# Mutating a minibinder against an SRPBCC domain-containing protein

The target is a bacterial SRPBCC domain-containing protein: MPPTRRDPATPVGRTRDTGFQIGVRRTLDLPAEDAWKLLTSPEGAETWLGRGDGIDLAPGTAYRLADGSHGEVRVFVPGSHLRATRQPGDWPRPSTVQVRVLPKGERSVVAFHEEHLPGAPEREERREHYSAALDALERLAGEW

The starting minibinder is: MKKFTEEQEERKEIIQAFMQRFMDEKKMTEEEFKEYFKKSTSKEEIEKVKELLEEEKYDEALDFFEKFLNQ

Computed backbone of the complex, before any changes:
């Protein structure tokens, strides 16, 4: 039986396989403008990004979470979407997270995407993470 | 809801995330992207991508968009 192949080369070529990405989305009972305000508020950001002290989501801003994860905000388009890198402290490379809000009548769709995850286990963990974030966001939306 | 619907929604989000990144990098509006896509993609290629998505060949569909978006 051949040995399990390991790729010591750059992982960039592996991203074309797209096996280590995740997309999770849900309709929330908030207009898009309010969903964006919630997502980017300190309380909202804690659900999908994580706990941190004074997290600023302005473009070009670095952030650091309580669990040691860090990253940079690359794109921030108010009312629409943001993109940021995310690197847990023991990872050799960051993933990239994108958050989008889409109008849906008087409600909105909140959509999370993450790519460059190191493997299938991490992909499934992130699926659960964003699902839980959306559950929390729904509860917060009900208090709006 | 049905399992395949959830997988289709995930694939939609992955594709839309790639499109959003492309528009940001090229500084295009959504209308400009649609015109660019139509000019850059044959009707046959568009139908091929739809077929790939319907057949759940998501890696191939994403390879198409990645190649297209890197032009």
């Amino acid at each position: 039986m051949p040995p399990t192949r390991r790729d010591p080369a750059t992982p960039v070529g592996r991203t074309r396989d797209t096996g280590f990405q995740i997309g999770v989305r849900r309709t929330l009972d908030l207009p898009a403008e309010d969903a964006w305000k919630l997502l980017t508020s300190p309380e909202g950001a804690e659900t999908w990004l994580g706990r941190g002290d004074g997290i600023d989501l302005a473009p070009g801003t670095a952030y650091r979470l309580a669990d040691g994860s860090h990253g940079e905000v690359r794109v921030f388009v108010p009312g629409s979407h943001l993109r940021a890198t995310r690197q847990p402290g023991d990872w050799p490379r960051p993933s990239t997270v994108q958050v989008r809000v889409l109008p849906k009548g008087e409600r909105s769709v909140v959509a999370f995407h993450e790519e460059h995850l190191p493997g299938a286990p991490e992909r499934e963990e992130r699926r659960e993470h964003y699902s839980a974030a959306l559950d929390a966001l729904e509860r917060l939306a009900g208090e709006w | 809801m049905k399992k395949f619907t959830e997988e289709q929604e995930e694939r939609k989000e992955i594709i839309q995330a790639f499109m959003q990144r492309f528009m940001d990098e090229k500084k295009m509006t959504e209308e400009e992207f649609k015109e660019y896509f139509k000019k850059s993609t044959s009707k046959e290629e568009i139908e091929k991508v739809k077929e790939l998505l319907e057949e759940e060949k998501y890696d191939e569909a994403l390879d198409f968009f990645e190649k297209f978006l890197n032009q």

Every structure and binding effect described here is computed rather than measured.

## Round 1: Phe18Leu

Should the binder mutation Phe18Leu make binding worse than in the starting design? Yes, it is predicted to be far worse. Phe18, on the binder's first helix, rests against the target's Gln21. With the smaller, nonaromatic leucine, no reliable complex emerges, a larger effect than that modest contact explains.

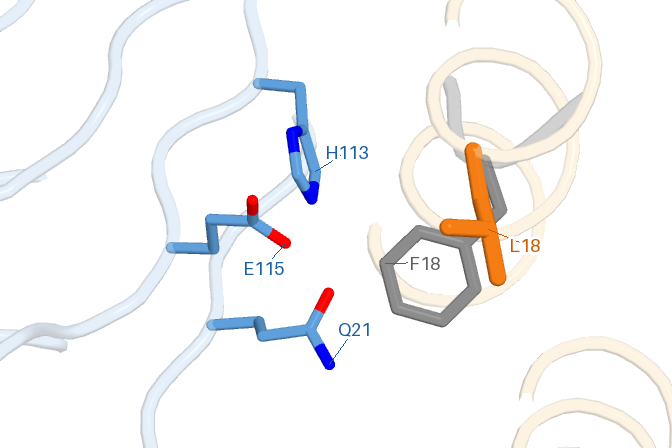
Phe18Leu overlaid on the earlier pose near target Gln21, His113 and Glu115, with the old side chain gray, the new one orange and target residues blue. These views use one predicted model apiece and draw its polar contacts as dashes; the discussion ignores those that don't recur across predictions.

## Round 2: Glu10Lys, Ala17Met, Gln20His, Asp59Ser

Which way do Glu10Lys, Ala17Met, Gln20His and Asp59Ser shift affinity? Sharply downward, the prediction says, with no settled binding position.

Binder Glu10 pairs with target Arg127 and hydrogen-bonds to the backbone of Gly23, so lysine plausibly brings repulsion. Binder Ala17 and Gln20 also touch the target, unlike Asp59, and the blame cannot be assigned to one mutation.

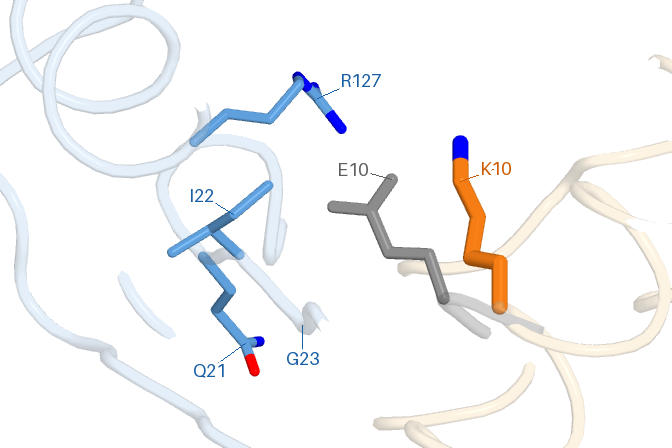
Glu10Lys overlaid on the earlier pose, beside target Gly23 and Arg127.

## Round 3: Glu9Lys, Glu13Ile, Asp59Ala, Glu66Arg

Do Glu9Lys, Glu13Ile, Asp59Ala and Glu66Arg push affinity up or down? Far down, as modelled, and the binder finds no convincing placement.

Binder Glu9 and Glu13 form salt bridges with target Arg25, and Glu13 also reaches Arg100. Putting a positive and a nonpolar side chain opposite these arginines probably matters more than changing binder positions 59 and 66, which have little or no contact.

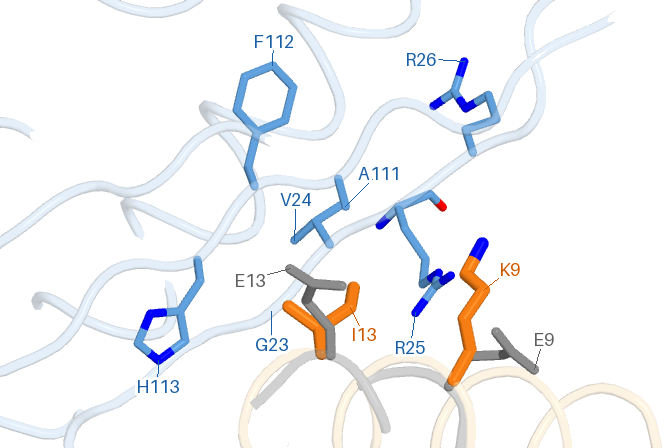
Glu13Ile and Glu9Lys overlaid on the earlier pose, near target Gly23, Arg25 and Ala111.

## Round 4: Asp24Asn

Is Asp24Asn predicted to improve on the best design so far? No, it is a large step backward. Binder Asp24 hydrogen-bonds to target His81 and forms a salt bridge with Arg83. Asparagine has nearly the same shape yet gives no dependable complex, which suggests that the negative charge matters.

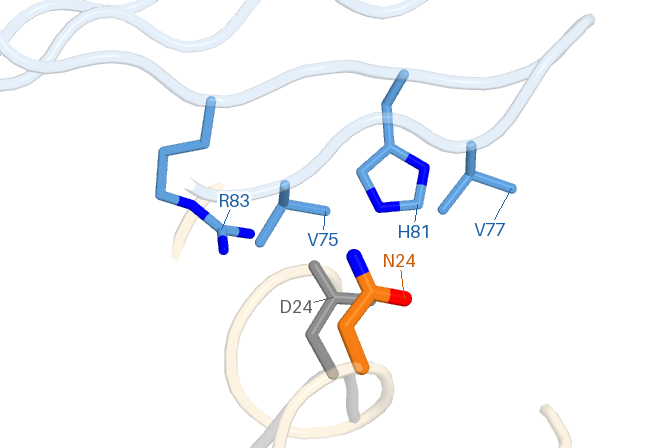
Asp24Asn overlaid on the earlier pose, beside target His81 and Arg83.

## Round 5: Ala17His

How does binding shift, if at all, with Ala17His? Predicted binding shifts downward. Binder Ala17 sits against target His113. Histidine keeps that contact and adds hydrogen bonds to Gln98, His113 and Glu115, while binder Phe18 loses touch with target Gln21. The new bonds may not repay the cost of fitting a bulky polar ring where a methyl group sits.

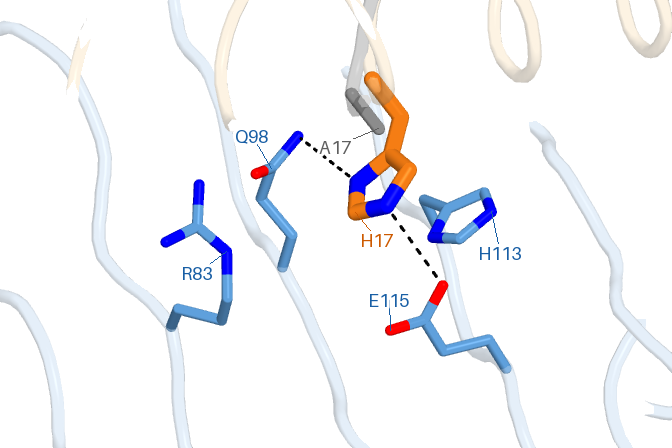
Ala17His among target Gln98, His113 and Glu115.

## Round 6: Ile14Glu

Might Ile14Glu bind more poorly? Yes, much poorer binding is expected. Binder Ile14 nestles against target Gln21 and His113, and with glutamate the binding position becomes uncertain. Pulling a charged group out of water is costly, which may explain why this spot suits a hydrocarbon side chain.

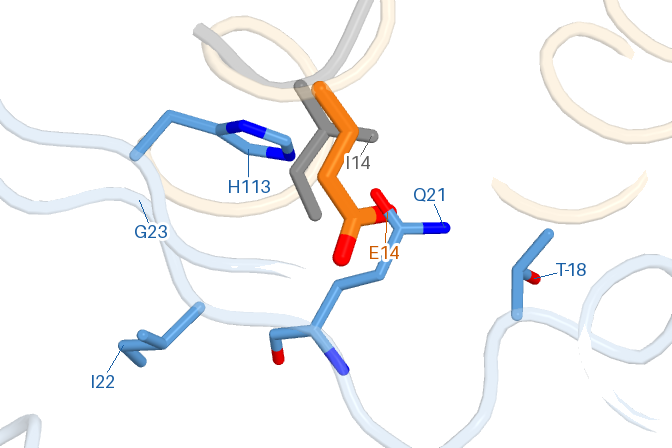
Ile14Glu overlaid on the earlier pose, near target Gln21 and His113.

## Round 7: Glu9Phe, Ala17Asn, Asp24Asn, Asp63Tyr

Should Glu9Phe, Ala17Asn, Asp24Asn and Asp63Tyr together weaken binding? Yes, greatly, with no clear complex predicted.

The binder gives up charges facing target Arg25 and Arg83 and grows bulkier beside His113, while its Asp63 has no stable contact to lose. Asp24Asn is already very damaging alone, so this says little about the other mutations.

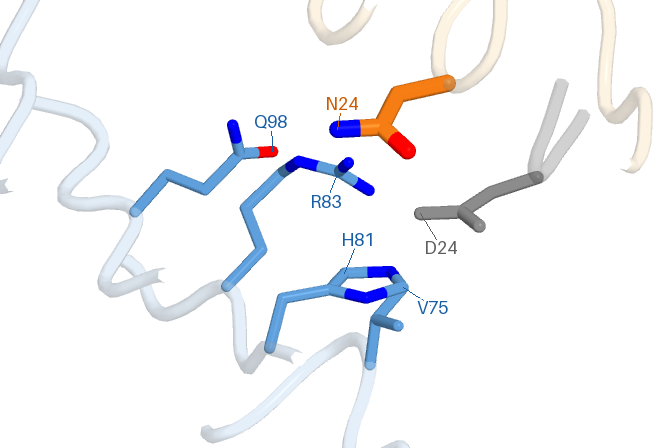
Asp24Asn overlaid on the earlier pose, near target His81, Arg83 and Gln98.

## Round 8: Glu10Leu

In which direction does Glu10Leu move affinity? Downward, with a steep drop predicted and no trustworthy placement. Leucine's side chain can neither pair with target Arg127 nor hydrogen-bond to the backbone of Gly23. Because this mutation comes alone, it points to binder Glu10 as a polar anchor.

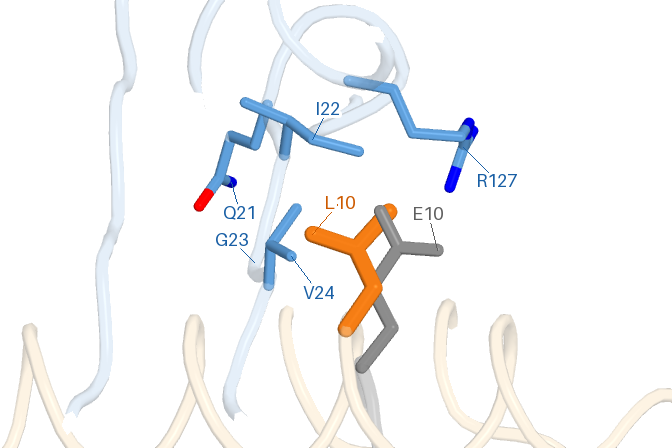
Glu10Leu overlaid on the earlier pose, beside target Gly23 and Arg127.

## Round 9: Glu10Asp, Glu13His, Phe18Tyr, Gln20Glu

Do Glu10Asp, Glu13His, Phe18Tyr and Gln20Glu raise or lower affinity? They lower predicted affinity greatly, leaving the complex unresolved.

The shorter Asp10 may fall short of target Arg127, and His13 lacks the negative charge that suits Arg25 and Arg100. Tyr18 adds a hydroxyl near target Gln21, and Glu20 a charge near His81. Their effects cannot be separated.

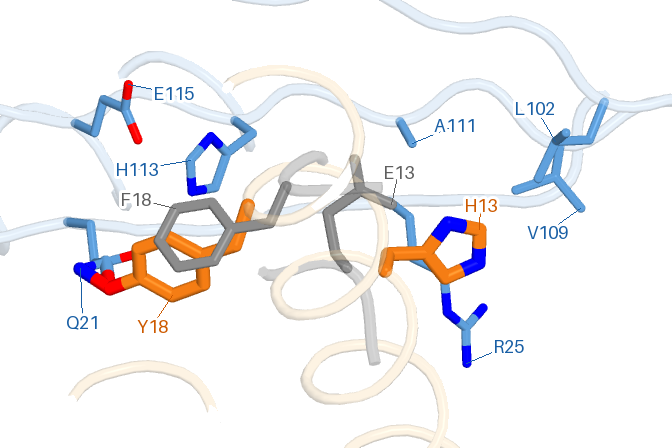
Glu13His and Phe18Tyr with target Gln21, Arg25, Ala111 and His113.

## Round 10: Ile14Ala

Is Ile14Ala a predicted improvement? No, it is a step backward. Alanine only grazes target Gln21 and His113, and the binder shifts. Its Glu9 loses the salt bridge to Arg25, its Glu10 the hydrogen bond to Gly23, and its Phe18 the contact with Gln21. Isoleucine's bulk seems to keep the helix seated, though shrinking it costs less than charging it.

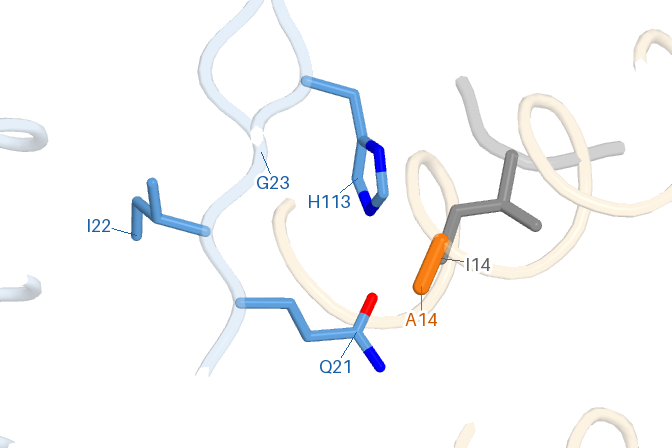
Ile14Ala beside target Gln21, Ile22 and His113.

## Round 11: Gln16Glu, Glu35Lys, Ser40Asn, Glu54Lys

What happens to binding with Gln16Glu, Glu35Lys, Ser40Asn and Glu54Lys? It is predicted to strengthen, and all four mutations carry forward in the best design so far.

Binder Gln16 hydrogen-bonds to target Arg25 and Arg100, and the similarly sized glutamate turns those links into salt bridges. That is the likeliest cause, since the other mutations, on the second and third helices, make no lasting contact, but it is not tested alone. Elsewhere, the backbone of binder Ala17 gains a hydrogen bond to target Gln98, and binder Phe18 trades target Gln21 for Arg16.

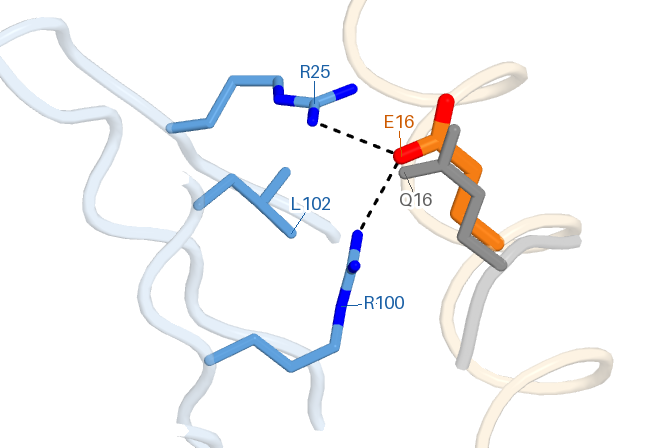
Gln16Glu with target Arg25, Arg100 and Leu102.

## Round 12: Arg21Gly

Might Arg21Gly loosen binding? Yes, far weaker binding is expected, without a well-defined complex. Binder Arg21 lies near the like charges of target Arg16 and Arg83, but it also leans on Arg83 and pairs with Glu115. Glycine removes those contacts and may destabilize the helix too.

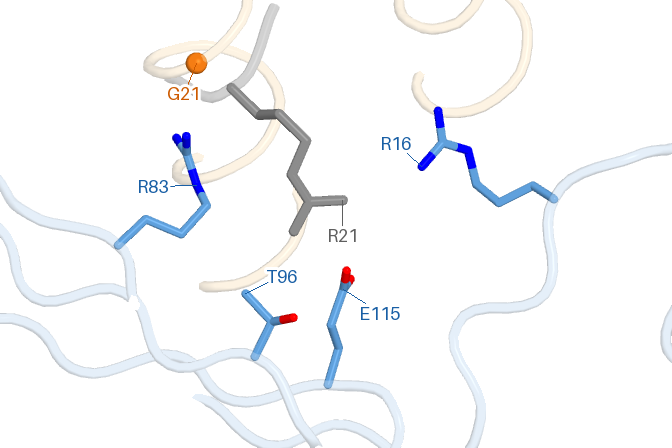
Arg21Gly overlaid on the earlier pose, near target Arg16, Arg83 and Glu115.

## Round 13: Glu10Val, Glu16Trp, Gln20Ser, Asp63Thr

Should a variant with Glu10Val, Glu16Trp, Gln20Ser and Asp63Thr bind worse than the best design so far? Yes, far worse in the prediction, which cannot place it reliably.

The binder loses acidic partners for target arginines at positions 10, 16 and 63, the last of which now pairs with Arg14 and Arg16. Serine is also probably too short to replace Gln20 against target His81, Gln98 and Arg100.

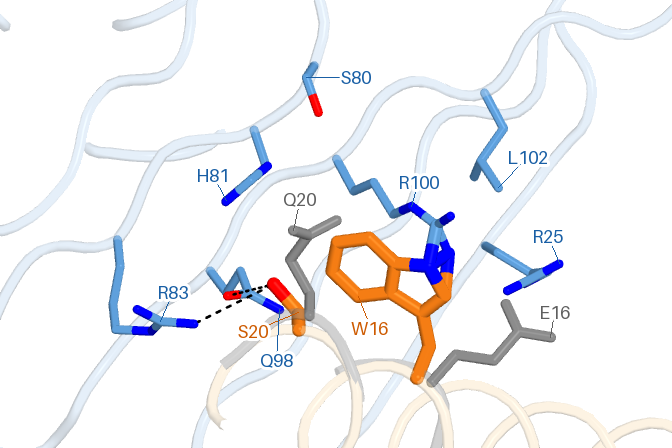
Gln20Ser and Glu16Trp with target Arg25, His81, Gln98 and Arg100.

## Round 14: Lys12Leu

Which way does Lys12Leu move affinity? Neither way: predicted affinity is about unchanged, and the mutation is not kept. Leucine rests against target Arg25, where lysine puts a like charge nearby. However, the binder shifts and its Phe18 leaves target Arg16, so gains and losses may cancel.

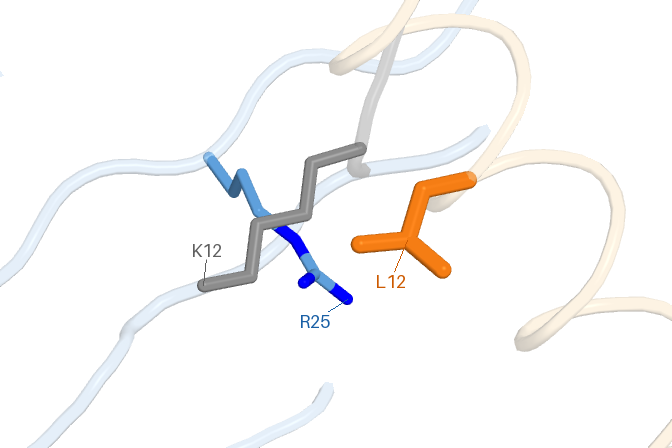
Lys12Leu beside target Arg25.

## Round 15: Glu9Lys, Glu13Asp, Glu16Lys, Leu62Gln

Do Glu9Lys, Glu13Asp, Glu16Lys and Leu62Gln send affinity up or down? Computed affinity goes far down, and no firm binding position appears.

The new lysines put positive charge by target Arg25 and Arg100, while Asp13 has less reach toward them. Repulsion is a plausible cause, although replacing binder Leu62, which touches target Arg16, may contribute.

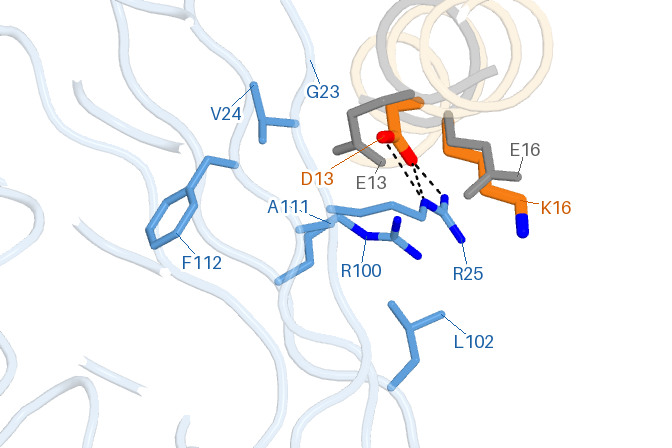
Glu13Asp and Glu16Lys with target Gly23, Arg25 and Arg100.

## Round 16: Lys12Gln, Glu13Leu, Ala17Leu, Arg21Thr

Are Lys12Gln, Glu13Leu, Ala17Leu and Arg21Thr predicted to improve the design? No, they are a major setback.

The binder docks differently: Leu13 meets target Arg83 and Gln98, Leu17 meets Ala111 and His113, Thr21 meets Arg25, and Gln12 has no regular partner. The new packing apparently cannot replace the salt bridges of binder Glu13 and Arg21.

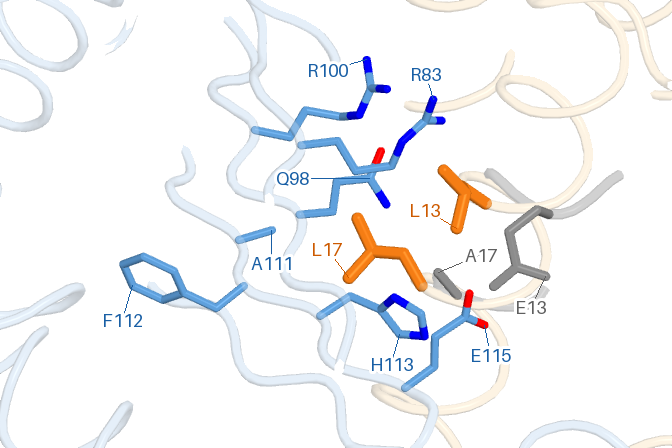
Glu13Leu and Ala17Leu near target Arg83, Gln98, Ala111 and His113, with the old binder overlaid on the new pose.

## Round 17: Gln20Lys, Tyr58Pro, Glu60Phe, Leu62Glu

How does binding respond to Gln20Lys, Tyr58Pro, Glu60Phe and Leu62Glu? Modelled binding falls steeply, with no credible complex.

Lys20 would bring positive charge beside target Arg100. Binder Tyr58 and Glu60 only brush the target, but proline could disturb the fourth helix, where Leu62 contacts target Arg16. No single cause is isolated.

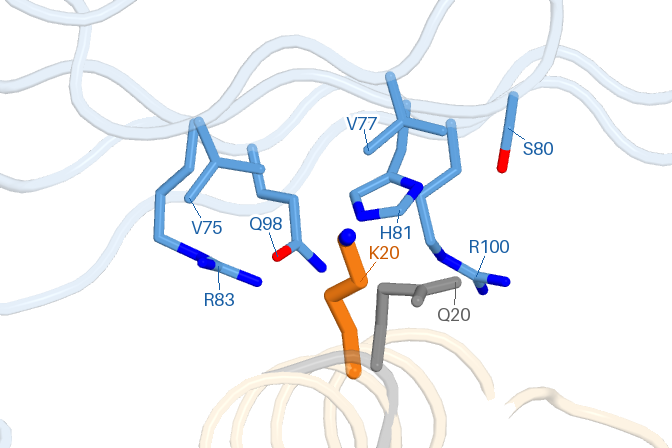
Gln20Lys overlaid on the earlier pose, near target His81, Gln98 and Arg100.

## Round 18: Phe18Leu

Might Phe18Leu, made in the best design so far, bind more poorly? No, it is predicted to bind better, and it is kept.

Leu18 gives up phenylalanine's contact with target Arg16 and only skims Gln21, His113 and Glu115. The gains lie elsewhere: binder Ile14 meets target Ile22, binder Glu66 hydrogen-bonds to Gln21, and binder Asn70 settles against Arg16. Binder Asp59 loses its hydrogen bonds to target Thr18 but escapes the like charge of Asp17.

The same mutation fares far worse in round 1, so its effect depends on the round 11 mutations. Perhaps the smaller side chain lets the fourth helix resettle once the first is better anchored.

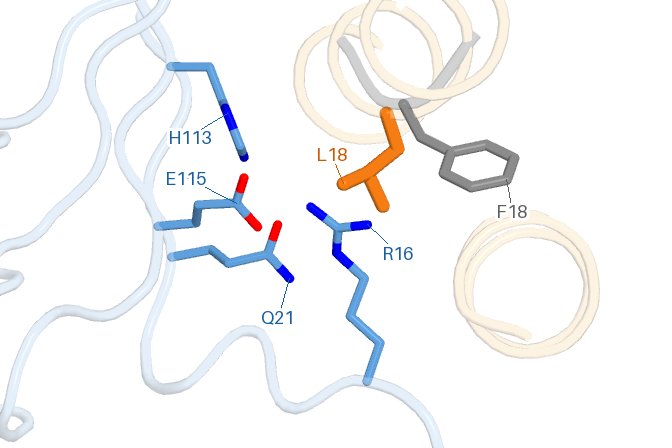
Phe18Leu with target Arg16, Gln21, His113 and Glu115.

## What this target wants from a binder

The best design overall carries Gln16Glu, Phe18Leu, Glu35Lys, Ser40Asn and Glu54Lys, and is predicted to bind far better than the start: MKKFTEEQEERKEIIEALMQRFMDEKKMTEEEFKKYFKKNTSKEEIEKVKELLKEEKYDEALDFFEKFLNQ

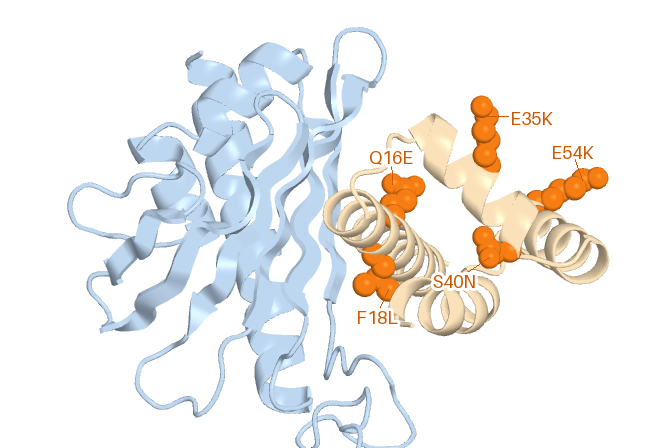
The final complex, with the target pale blue, the binder pale orange and side chains that differ from the start as orange spheres.

The predictions favor a first helix that presents acidic side chains to the target's arginines: Glu10 to Arg127, Glu13 and Glu16 to Arg25 and Arg100, and Asp24 to Arg83. Binder Arg21 supplies the opposite charge for target Glu115. Between these, they favor a bulky nonpolar Ile14 and a small Ala17 against target His113, with Gln20 against His81, Gln98 and Arg100. The evidence for positions 13, 16 and 20 comes only from combined mutations.

Binder position 12 tolerates leucine, while position 18 prefers it only in the later design. Binder Glu25, Glu66 and Asn70 add contacts with target loop residues Arg16 and Gln21.

The predictions disfavor neutralizing or reversing the acidic anchors, shrinking or charging position 14, enlarging position 17, and stripping position 21 of its side chain.